# An antibody Fv against a Treponema Hpt domain

The starting design is an antibody Fv with no reliably predicted position on its target, an Hpt domain-containing protein from Treponema. All structures and outcomes here are computed predictions, untested by experiment.

Target sequence: MDLINELKNLGADMDSALERFMGNSQLLEMMLKKFPDSIEQNSGIEQDIASGNLSNAISKSHTLKGNAGNLSVTPLYKSYTEITDFLRQGKIPEAKAKLQEILPVQNKIVETIKKYL

Starting design: VH: QVQLQQSGPRLVRPSQTLSLTCAISGDSVTNTRAYWSWIRQSPSRGLEWLGRTIYFERWFDDYAVSVKSRITVNPDTSRNQFTLQLNSVTPEDTALYYCARSSLNIRRPKHYFDYWGQGTLVTVSS VL: QSALTQPASVSGSPGQSITISCTGTSSDVGRIHAVSWYQQHPDKAPKVLLYEVSKRPSGVSSRFSGSKSGNTASLTISGLQAEDQADYHCSSLFLKIGFVFGGGTKLTVL

Predicted structure:
């Protein structure tokens, strides 16, 4: 059982990621292992929304969108794309709903990566 | 502004090692968001990517299948440069050699060569 | 032989639009979805015009546009100018091969 196959099972497009890295799975795994740090550094989006700090919420969601996209963590890339767009449009209930929807998948992905640290 | 300045011998004898240097200004060879590549061009084969290196906690290399057994791309962090070594050359390795950077944008991976060296014509002949 | 096929030459008159094709194979290896285009004037290094099929880096004229249909990517140059006379190369990254360039297309401006 390896990290890349487990992330495939969680919906990450690891074939596309491996193509970009020319099959260098060691480099891809090293970058994936930094992803939990990115999640922690950009936590608290819902709290930022609740306190009216939408600028900070947008910055965090956009950072997570970019990091997930770079690593082909597709479920999170798609979700944070929508969250970023909703926040920029002022659609707060929609952003909060998408955040709640993706948290279980995000937690599973983070837990999966941490097994290989 | 990123600039790539090439140097190295222009004539190499068959069976010897071709060695070229690419000096970097305006960026670092240890930039974790950049690949450093060698590409060559000849009338018979056109543009041909040879290999690349990137630093992310350690060095990672990728080489074209056609030259994989003969090529090494070596970074030099102290001089902020990287070199091409191509072993056991033949006249078929005669080409215009370029070094190039490609950006690995953390937000959107991009796979194109945005900065190129000036080119070095290397002739492999007795 | 390259996995990316380009016409050897194309020509056009000033003010016209021209299109250069770049066709991959139908196999998974030759699949085209991240094609880049380069312009190369005589005795100069290539310069990127487009990446990811249709995206322009900063400073590249909007006269250069790109598209993809099936397994063929296309570079279109509108409002053709004398300075557009050059070689044009497509490129893509293939997992088991590396970066592959098309054979190049010589554009002549009449």
């Amino acid at each position: 059982m390896d990290l890349i196959n487990e992330l495939k099972n969680l919906g990450a497009d690891m074939d596309s990621a491996l193509e970009r890295f020319m099959g260098n799975s060691q480099l891809l795994e090293m970058m994936l292992k930094k992803f939990p740090d990115s999640i922690e550094q950009n936590s608290g989006i819902e709290q930022d929304i609740a306190s009216g700090n939408l600028s900070n919420a947008i910055s965090k969601s956009h950072t997570l969108k970019g990091n997930a996209g770079n690593l082909s963590v597709t479920p999170l890339y798609k979700s944070y794309t929508e969250i970023t767009d909703f926040l920029r449009q002022g659609k707060i209930p929609e952003a909060k709903a998408k955040l709640q929807e993706i948290l279980p998948v995000q937690n599973k992905i983070v837990e999966t990566i941490k097994k290989y640290l | 502004q990123v600039q790539l300045q090439q140097s190295g011998p222009r004539l190499v004898r068959p069976s010897q090692t071709l060695s070229l240097t690419c000096a970097i200004s305006g960026d670092s060879v240890t930039n974790t968001r950049a690949y450093w590549s060698w590409i060559r061009q000849s009338p018979s084969r056109g543009l041909e990517w040879l290999g690349r290196t990137i630093y992310f906690e350690r060095w990672f290399d990728d080489y074209a299948v056609s030259v994989k057994s003969r090529i090494t791309v070596n970074p030099d962090t102290s001089r902020n440069q990287f070199t091409l070594q191509l072993n056991s050359v033949t006249p078929e390795d005669t080409a215009l050699y370029y070094c190039a950077r490609s950006s690995l944008n953390i937000r959107r991976p991009k796979h194109y060569f945005d900065y190129w060296g000036q080119g070095t014509l290397v002739t492999v002949s007795s | 032989q390259s996995a990316l096929t380009q016409p050897a030459s194309v020509s056009g008159s000033p003010g016209q639009s021209i299109t250069i094709s770049c066709t991959g194979t139908s196999s998974d290896v030759g699949r085209i979805h991240a094609v880049s285009w380069y312009q190369q004037h005589p005795d100069k290094a290539p310069k990127v015009l487009l990446y990811e099929v249709s995206k322009r880096p900063s400073g590249v004229s909007s006269r250069f546009s790109g598209s993809k249909s099936g397994n063929t990517a296309s570079l279109t140059i509108s409002g053709l100018q004398a300075e557009d006379q050059a070689d044009y190369h497509c490129s893509s990254l293939f997992l088991k091969i590396g970066f592959v360039f098309g054979g190049g297309t010589k554009l002549t401006v009449l």

Binder residues are labelled VH or VL, and numbering runs sequentially along each chain instead of following an antibody scheme.

## CDR-H2 and its neighbouring loops

The first mutant, with methionine in place of VH Arg52 and glutamine in place of VL Leu95, is predicted to be damaging. CDR-H2 loses a charge and CDR-L3 a hydrophobic side chain, but neither design docks clearly enough for contacts to explain the result.

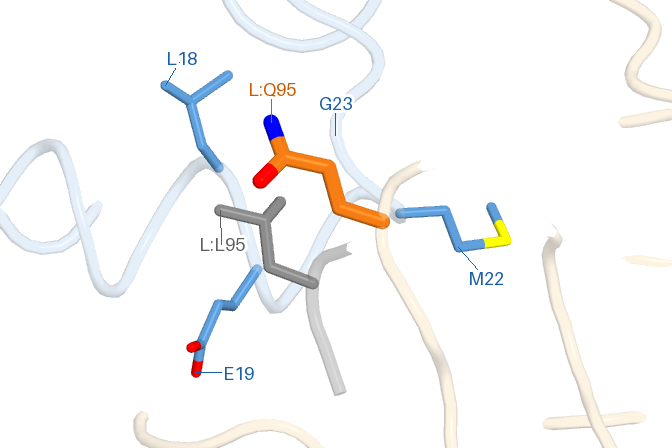
Glutamine in place of VL Leu95 near target Leu18, Glu19 and Met22, with the old side chain gray, the new one orange and target residues blue. Each close-up shows one of several predicted models, with close polar atoms joined by dashes; only those that persist from model to model count as bonds in the text.

Putting tryptophan in place of VH Tyr35, arginine in place of VH Glu57, asparagine in place of VH Arg58 and leucine in place of VH Phe60 is also predicted to be damaging. Reshuffling these rings and charges leaves the placement unresolved, and the starting design remains the running best.

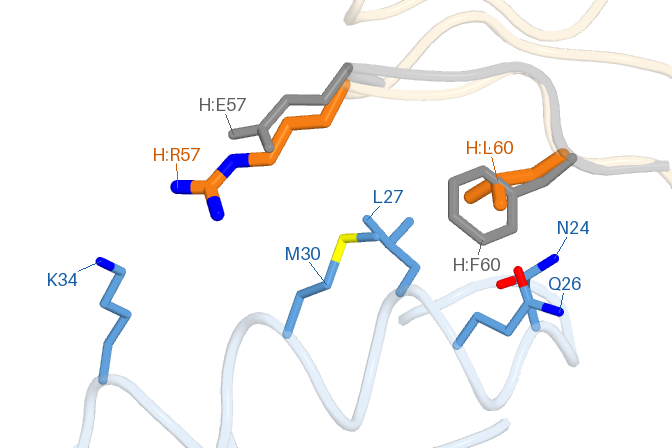
Leucine in place of VH Phe60 and arginine in place of VH Glu57, with target Leu27, Met30 and Lys34.

Serine in place of VH Arg58 with threonine in place of VH Thr102's predecessor, Ser102, is predicted to be advantageous, and both are carried forward. The Fv now takes up a defined position. VH Ser58 only grazes target Lys34, and VH Thr102 in CDR-H3 makes no consistent contact. Removing a positive charge near a lysine may ease repulsion, though the two mutations' effects cannot be separated.

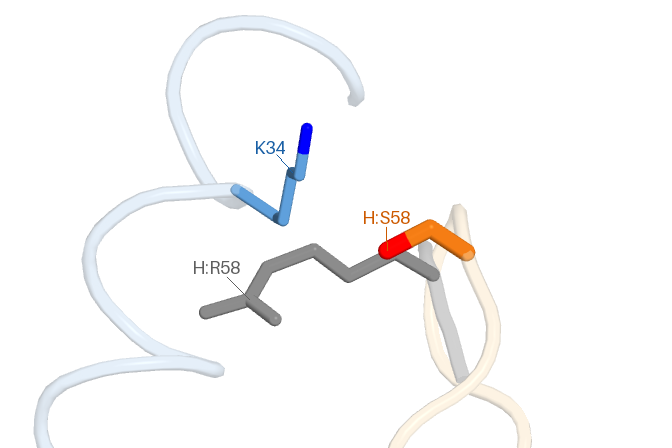
Serine in place of VH Arg58, with target Lys34, overlaid in the mutant's pose.

## The VH loops and the target's hydrophobic surface

With serine in place of VH Ile54 and aspartate in place of VH Ile106, the predicted effect is damaging. In the running best, VH Ile54 brushes target Leu27 and Met31, while VH Ile106 rests on target Gly69. Polar replacements probably suit these surfaces poorly, and the docking becomes uncertain.

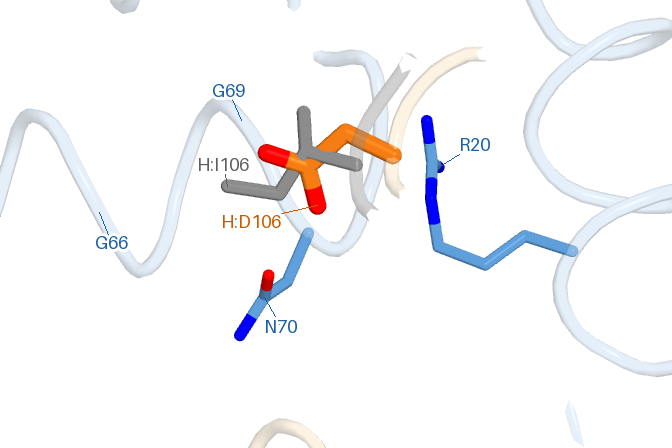
Aspartate in place of VH Ile106, with target Arg20, Gly69 and Asn70, overlaid in the earlier pose.

The next mutant has tryptophan in place of VH Tyr35, isoleucine in place of VH Phe60, lysine in place of VH Arg107 and leucine in place of VH Pro109, a set predicted to be damaging. Beforehand, VH Tyr35 lies against target Phe21, VH Phe60 covers target Leu27, Met30 and Met31, and VH Pro109 meets target Arg20, which VH Arg107 skims. Reshaping so much packing at once may be why no clear placement survives.

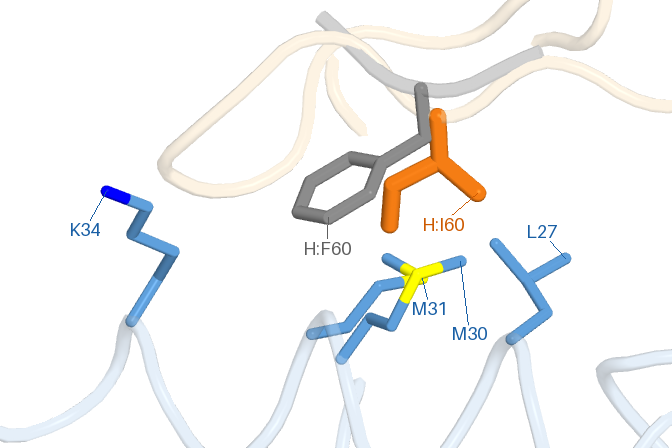
Isoleucine in place of VH Phe60, with target Leu27, Met30 and Met31, overlaid in the earlier pose.

Proline in place of VH Ser58 plus valine in place of VL Leu93 is likewise predicted to be damaging, leaving the Fv without a settled position. Proline may constrain CDR-H2 near target Lys34, or the shorter valine may fall short of target Met22, which the leucine reaches.

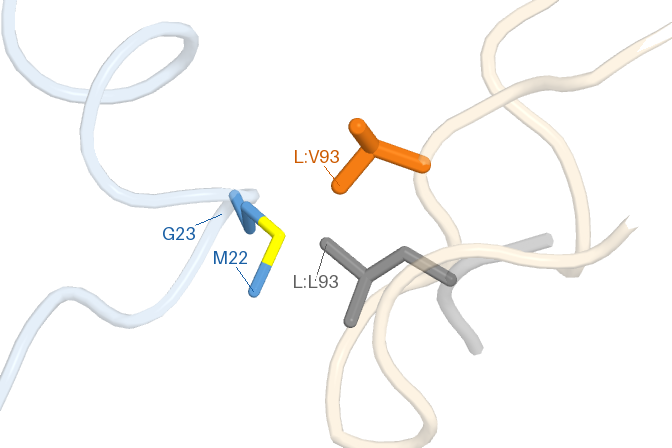
Valine in place of VL Leu93, with target Met22 and Gly23.

For leucine in place of VH Arg52 and isoleucine in place of VH Phe56, the prediction is again damaging. The arginine only lightly touches target Phe21 and Met22, but the phenylalanine nestles among target Met31, Lys34, Phe35, Asn67 and Leu71. Isoleucine plausibly cannot match that ring's coverage, and the mutant has no dependable pose.

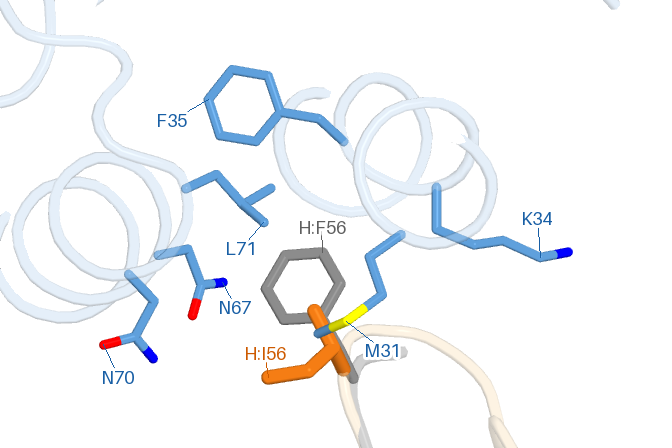
Isoleucine in place of VH Phe56, with target Met31, Phe35 and Leu71, overlaid in the earlier pose.

Glycine in place of VH Pro109 and proline in place of VL Leu95 are predicted to be tolerated, with no real gain, so neither is kept. The glycine gives up contact with target Arg20, and the new proline only grazes target Met22, where the leucine sat snugly. Those contacts seem to matter little in this arrangement.

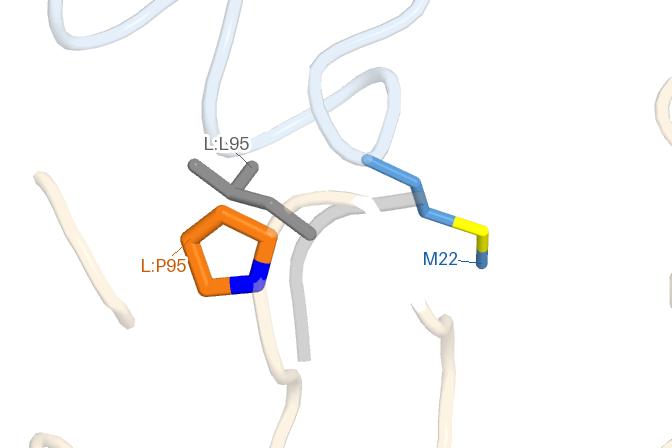
Proline in place of VL Leu95, with target Met22, overlaid in the mutant's pose.

Combining asparagine in place of VH Thr32, isoleucine in place of VH Phe56, glycine in place of VH Glu57 and histidine in place of VL Leu95 is predicted to be severely damaging. Besides losing the VH Phe56 ring, this mutant removes the carboxylate that hydrogen-bonds to target Ser38 and Gln41. It also alters a faint contact with target Asn70 and the packing against target Met22. The losses may add up, since the docking is no longer clear.

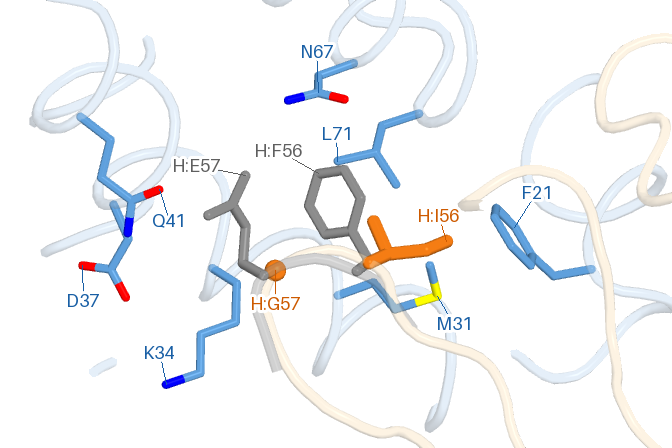
Isoleucine in place of VH Phe56 and glycine in place of VH Glu57, with target Met31, Lys34 and Gln41, overlaid in the earlier pose.

## CDR-H3, CDR-H2 and the surface around target Leu27

Phenylalanine in place of VH Leu104, a lone mutation, is predicted to be advantageous and becomes the running best. The leucine hardly reaches target Arg20, whereas the ring lies against target Phe21, Met22 and Leu27, a hydrophobic cluster that likely suits its broad face.

The whole Fv shifts as well. VH Tyr35 gains hydrogen bonds to target Asn24 and the backbone of target Phe21, and VH Arg52 gains one to the backbone of target Met22. Meanwhile VH Phe56 leaves target Lys34, Phe35 and Asn67, so the benefit may reflect the new arrangement as much as the ring itself.

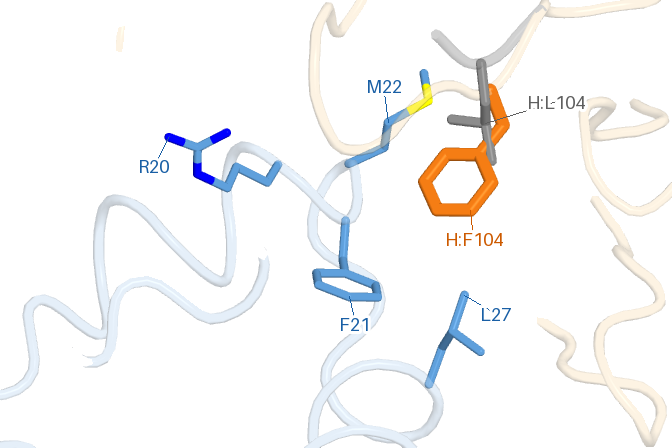
Phenylalanine in place of VH Leu104, with target Phe21, Met22 and Leu27, overlaid in the mutant's pose.

Leucine in place of VH Thr102 together with aspartate in place of VH Ile106 is predicted to be very damaging. In the running best, VH Thr102 now touches target Met22, while VH Ile106 sits against target Arg20, Phe21 and Asn70, its backbone hydrogen-bonded to that arginine. The mutant has no clear placement, perhaps because leucine crowds the methionine or because partly burying aspartate is costly even beside a positive charge.

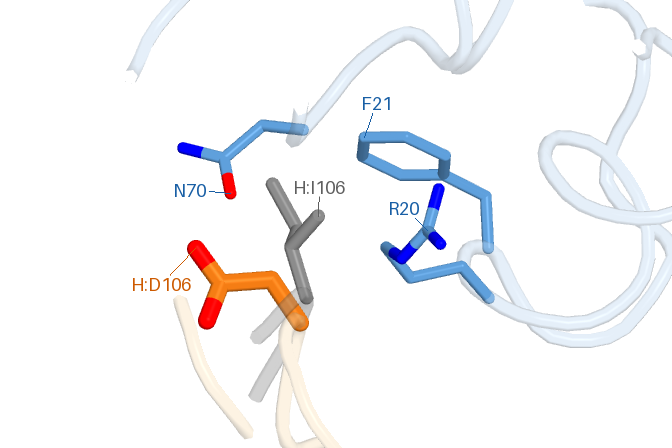
Aspartate in place of VH Ile106, with target Arg20, Phe21 and Asn70.

Valine in place of VH Phe60 comes out as tolerated in the prediction, and the running best is unchanged. Valine still meets target Gln26 and Met30 but misses target Leu27, and VH Phe56 loses target Met30. A smaller hydrophobic side chain apparently suffices here.

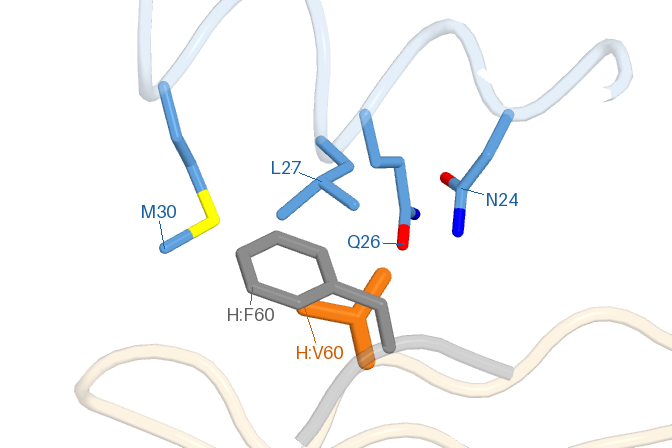
Valine in place of VH Phe60, with target Gln26, Leu27 and Met30.

Tryptophan in place of VH Phe60 and phenylalanine in place of VL Leu95 make a pair predicted to be strongly damaging. The original VH residue fits against target Gln26, Leu27 and Met30, and the VL residue against target Leu18. Either larger replacement could overfill its space, which would account for the now uncertain docking.

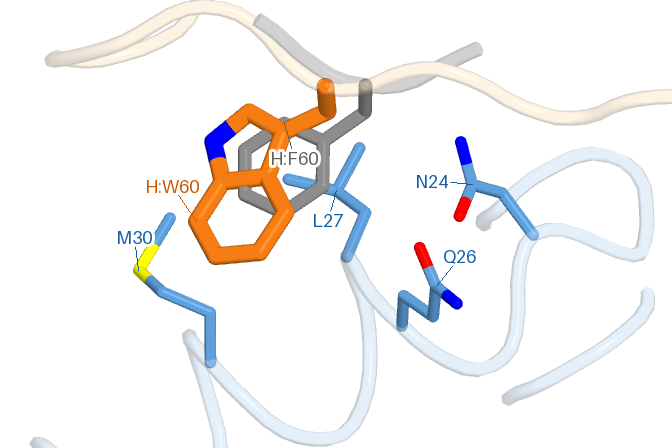
Tryptophan in place of VH Phe60, with target Gln26, Leu27 and Met30.

## The loops around target Glu19 to Met22

A mutant with glutamate in place of VH Ser103 and lysine in place of VL His33 is predicted to be advantageous, and both mutations stay. VH Glu103 merely brushes target Met22, as the serine did. In CDR-L1, the histidine's hydrogen bond to target Glu19 gives way to a lysine salt bridge. That charge pairing is a plausible contributor, though not tested alone, and the gain comes despite VH Phe104 losing contact with target Met22.

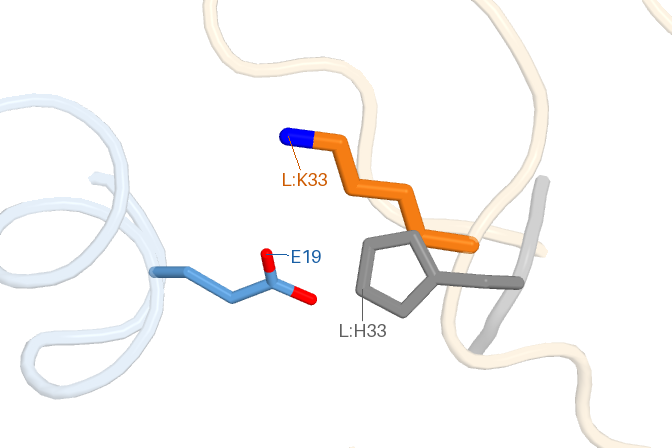
Lysine in place of VL His33, with target Glu19.

Next come threonine in place of VH Asn31, valine in place of VH Ile106, threonine in place of VL Ala34 and isoleucine in place of VL Pro57. Together they are predicted to be advantageous, and all are kept. VH Val106 preserves the isoleucine's packing and its backbone hydrogen bond to target Arg20. VL Thr34 settles against target Glu19, which alanine scarcely reached, while the other two positions make no lasting contact before or after. Closer packing may help, but no single mutation can be credited.

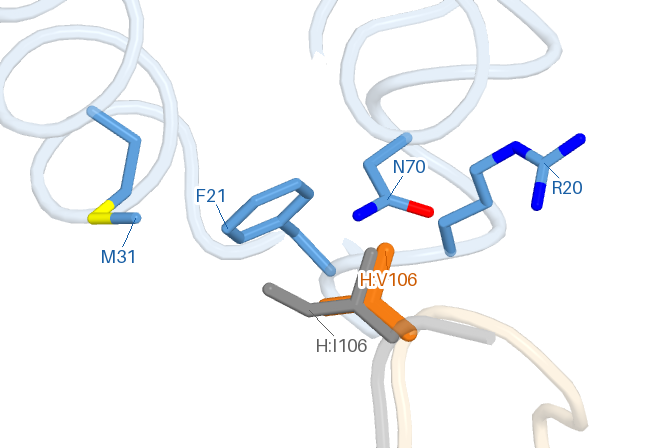
Valine in place of VH Ile106, with target Arg20, Phe21 and Asn70.

With alanine in place of both VH Tyr35 and VH Phe104, the predicted result is severely damaging. VH Ala35 still touches target Met22 but loses the hydrogen bonds to target Phe21 and Asn24. VH Ala104 gives up target Phe21 and Leu27 and only skims target Met22. VH Phe56 also comes away from target Met30 and Met31, suggesting that one or both rings help position the neighbouring loop.

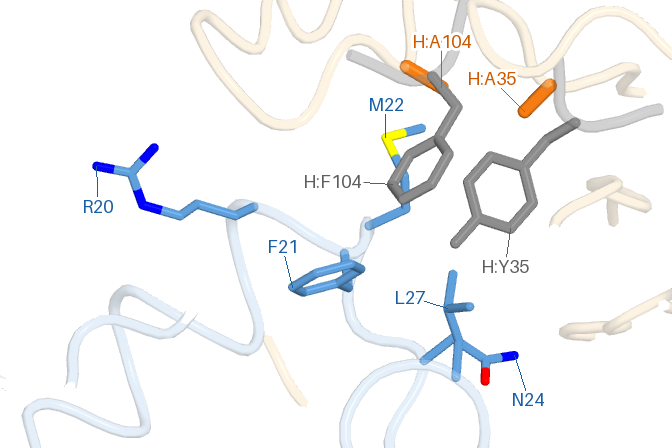
Alanine in place of VH Tyr35 and VH Phe104, with target Phe21, Met22, Asn24 and Leu27.

Asparagine in place of VH Arg108 with tyrosine in place of VL Phe99 is predicted to be advantageous, and both are retained. Neither residue at VH position 108 contacts the target consistently, while VL Tyr99 rests on target Met22, which the phenylalanine only grazed. The closer fit may contribute, as may the removal of a charge from CDR-H3.

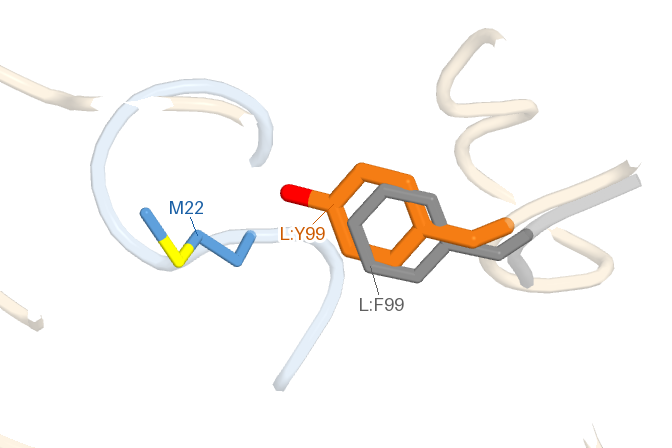
Tyrosine in place of VL Phe99, with target Met22.

## The interface as a whole

This last mutant is the overall best, predicted to be far better than the starting design, with a confidently modelled interface.

Final design: VH: QVQLQQSGPRLVRPSQTLSLTCAISGDSVTTTRAYWSWIRQSPSRGLEWLGRTIYFESWFDDYAVSVKSRITVNPDTSRNQFTLQLNSVTPEDTALYYCARTEFNVRNPKHYFDYWGQGTLVTVSS VL: QSALTQPASVSGSPGQSITISCTGTSSDVGRIKTVSWYQQHPDKAPKVLLYEVSKRISGVSSRFSGSKSGNTASLTISGLQAEDQADYHCSSLFLKIGYVFGGGTKLTVL

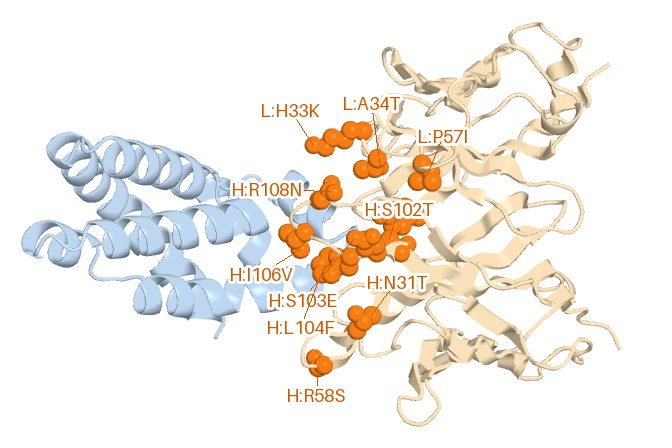
The whole final complex, with the target pale blue, the binder pale orange and side chains that differ from the start as orange spheres.

The predictions favor a binder that surrounds target Phe21 and the adjoining loop residue Met22. That means an aromatic ring at VH 104 against target Phe21 and Leu27, with VH Tyr35 and VH Arg52 hydrogen-bonding to the target backbone. VH Thr102, VH His111, VL Leu93 and VL Tyr99 complete the packing around the methionine.

On one flank, they favor hydrophobic cover for the target helix bearing Leu27, Met30 and Met31: phenylalanine at VH 56 and phenylalanine or valine at VH 60, with VH Glu57 pairing with target Lys34. On the other, they favor positive charges, VL Arg31 and VL Lys33, around target Glu19, and valine or isoleucine at VH 106 beside target Arg20.

The changes they disfavor, all seen only in combinations, include aspartate at VH 106, alanines at VH 35 and 104, loss of the VH 56 ring, and extra bulk at VH 60, VH 102 or VL 95.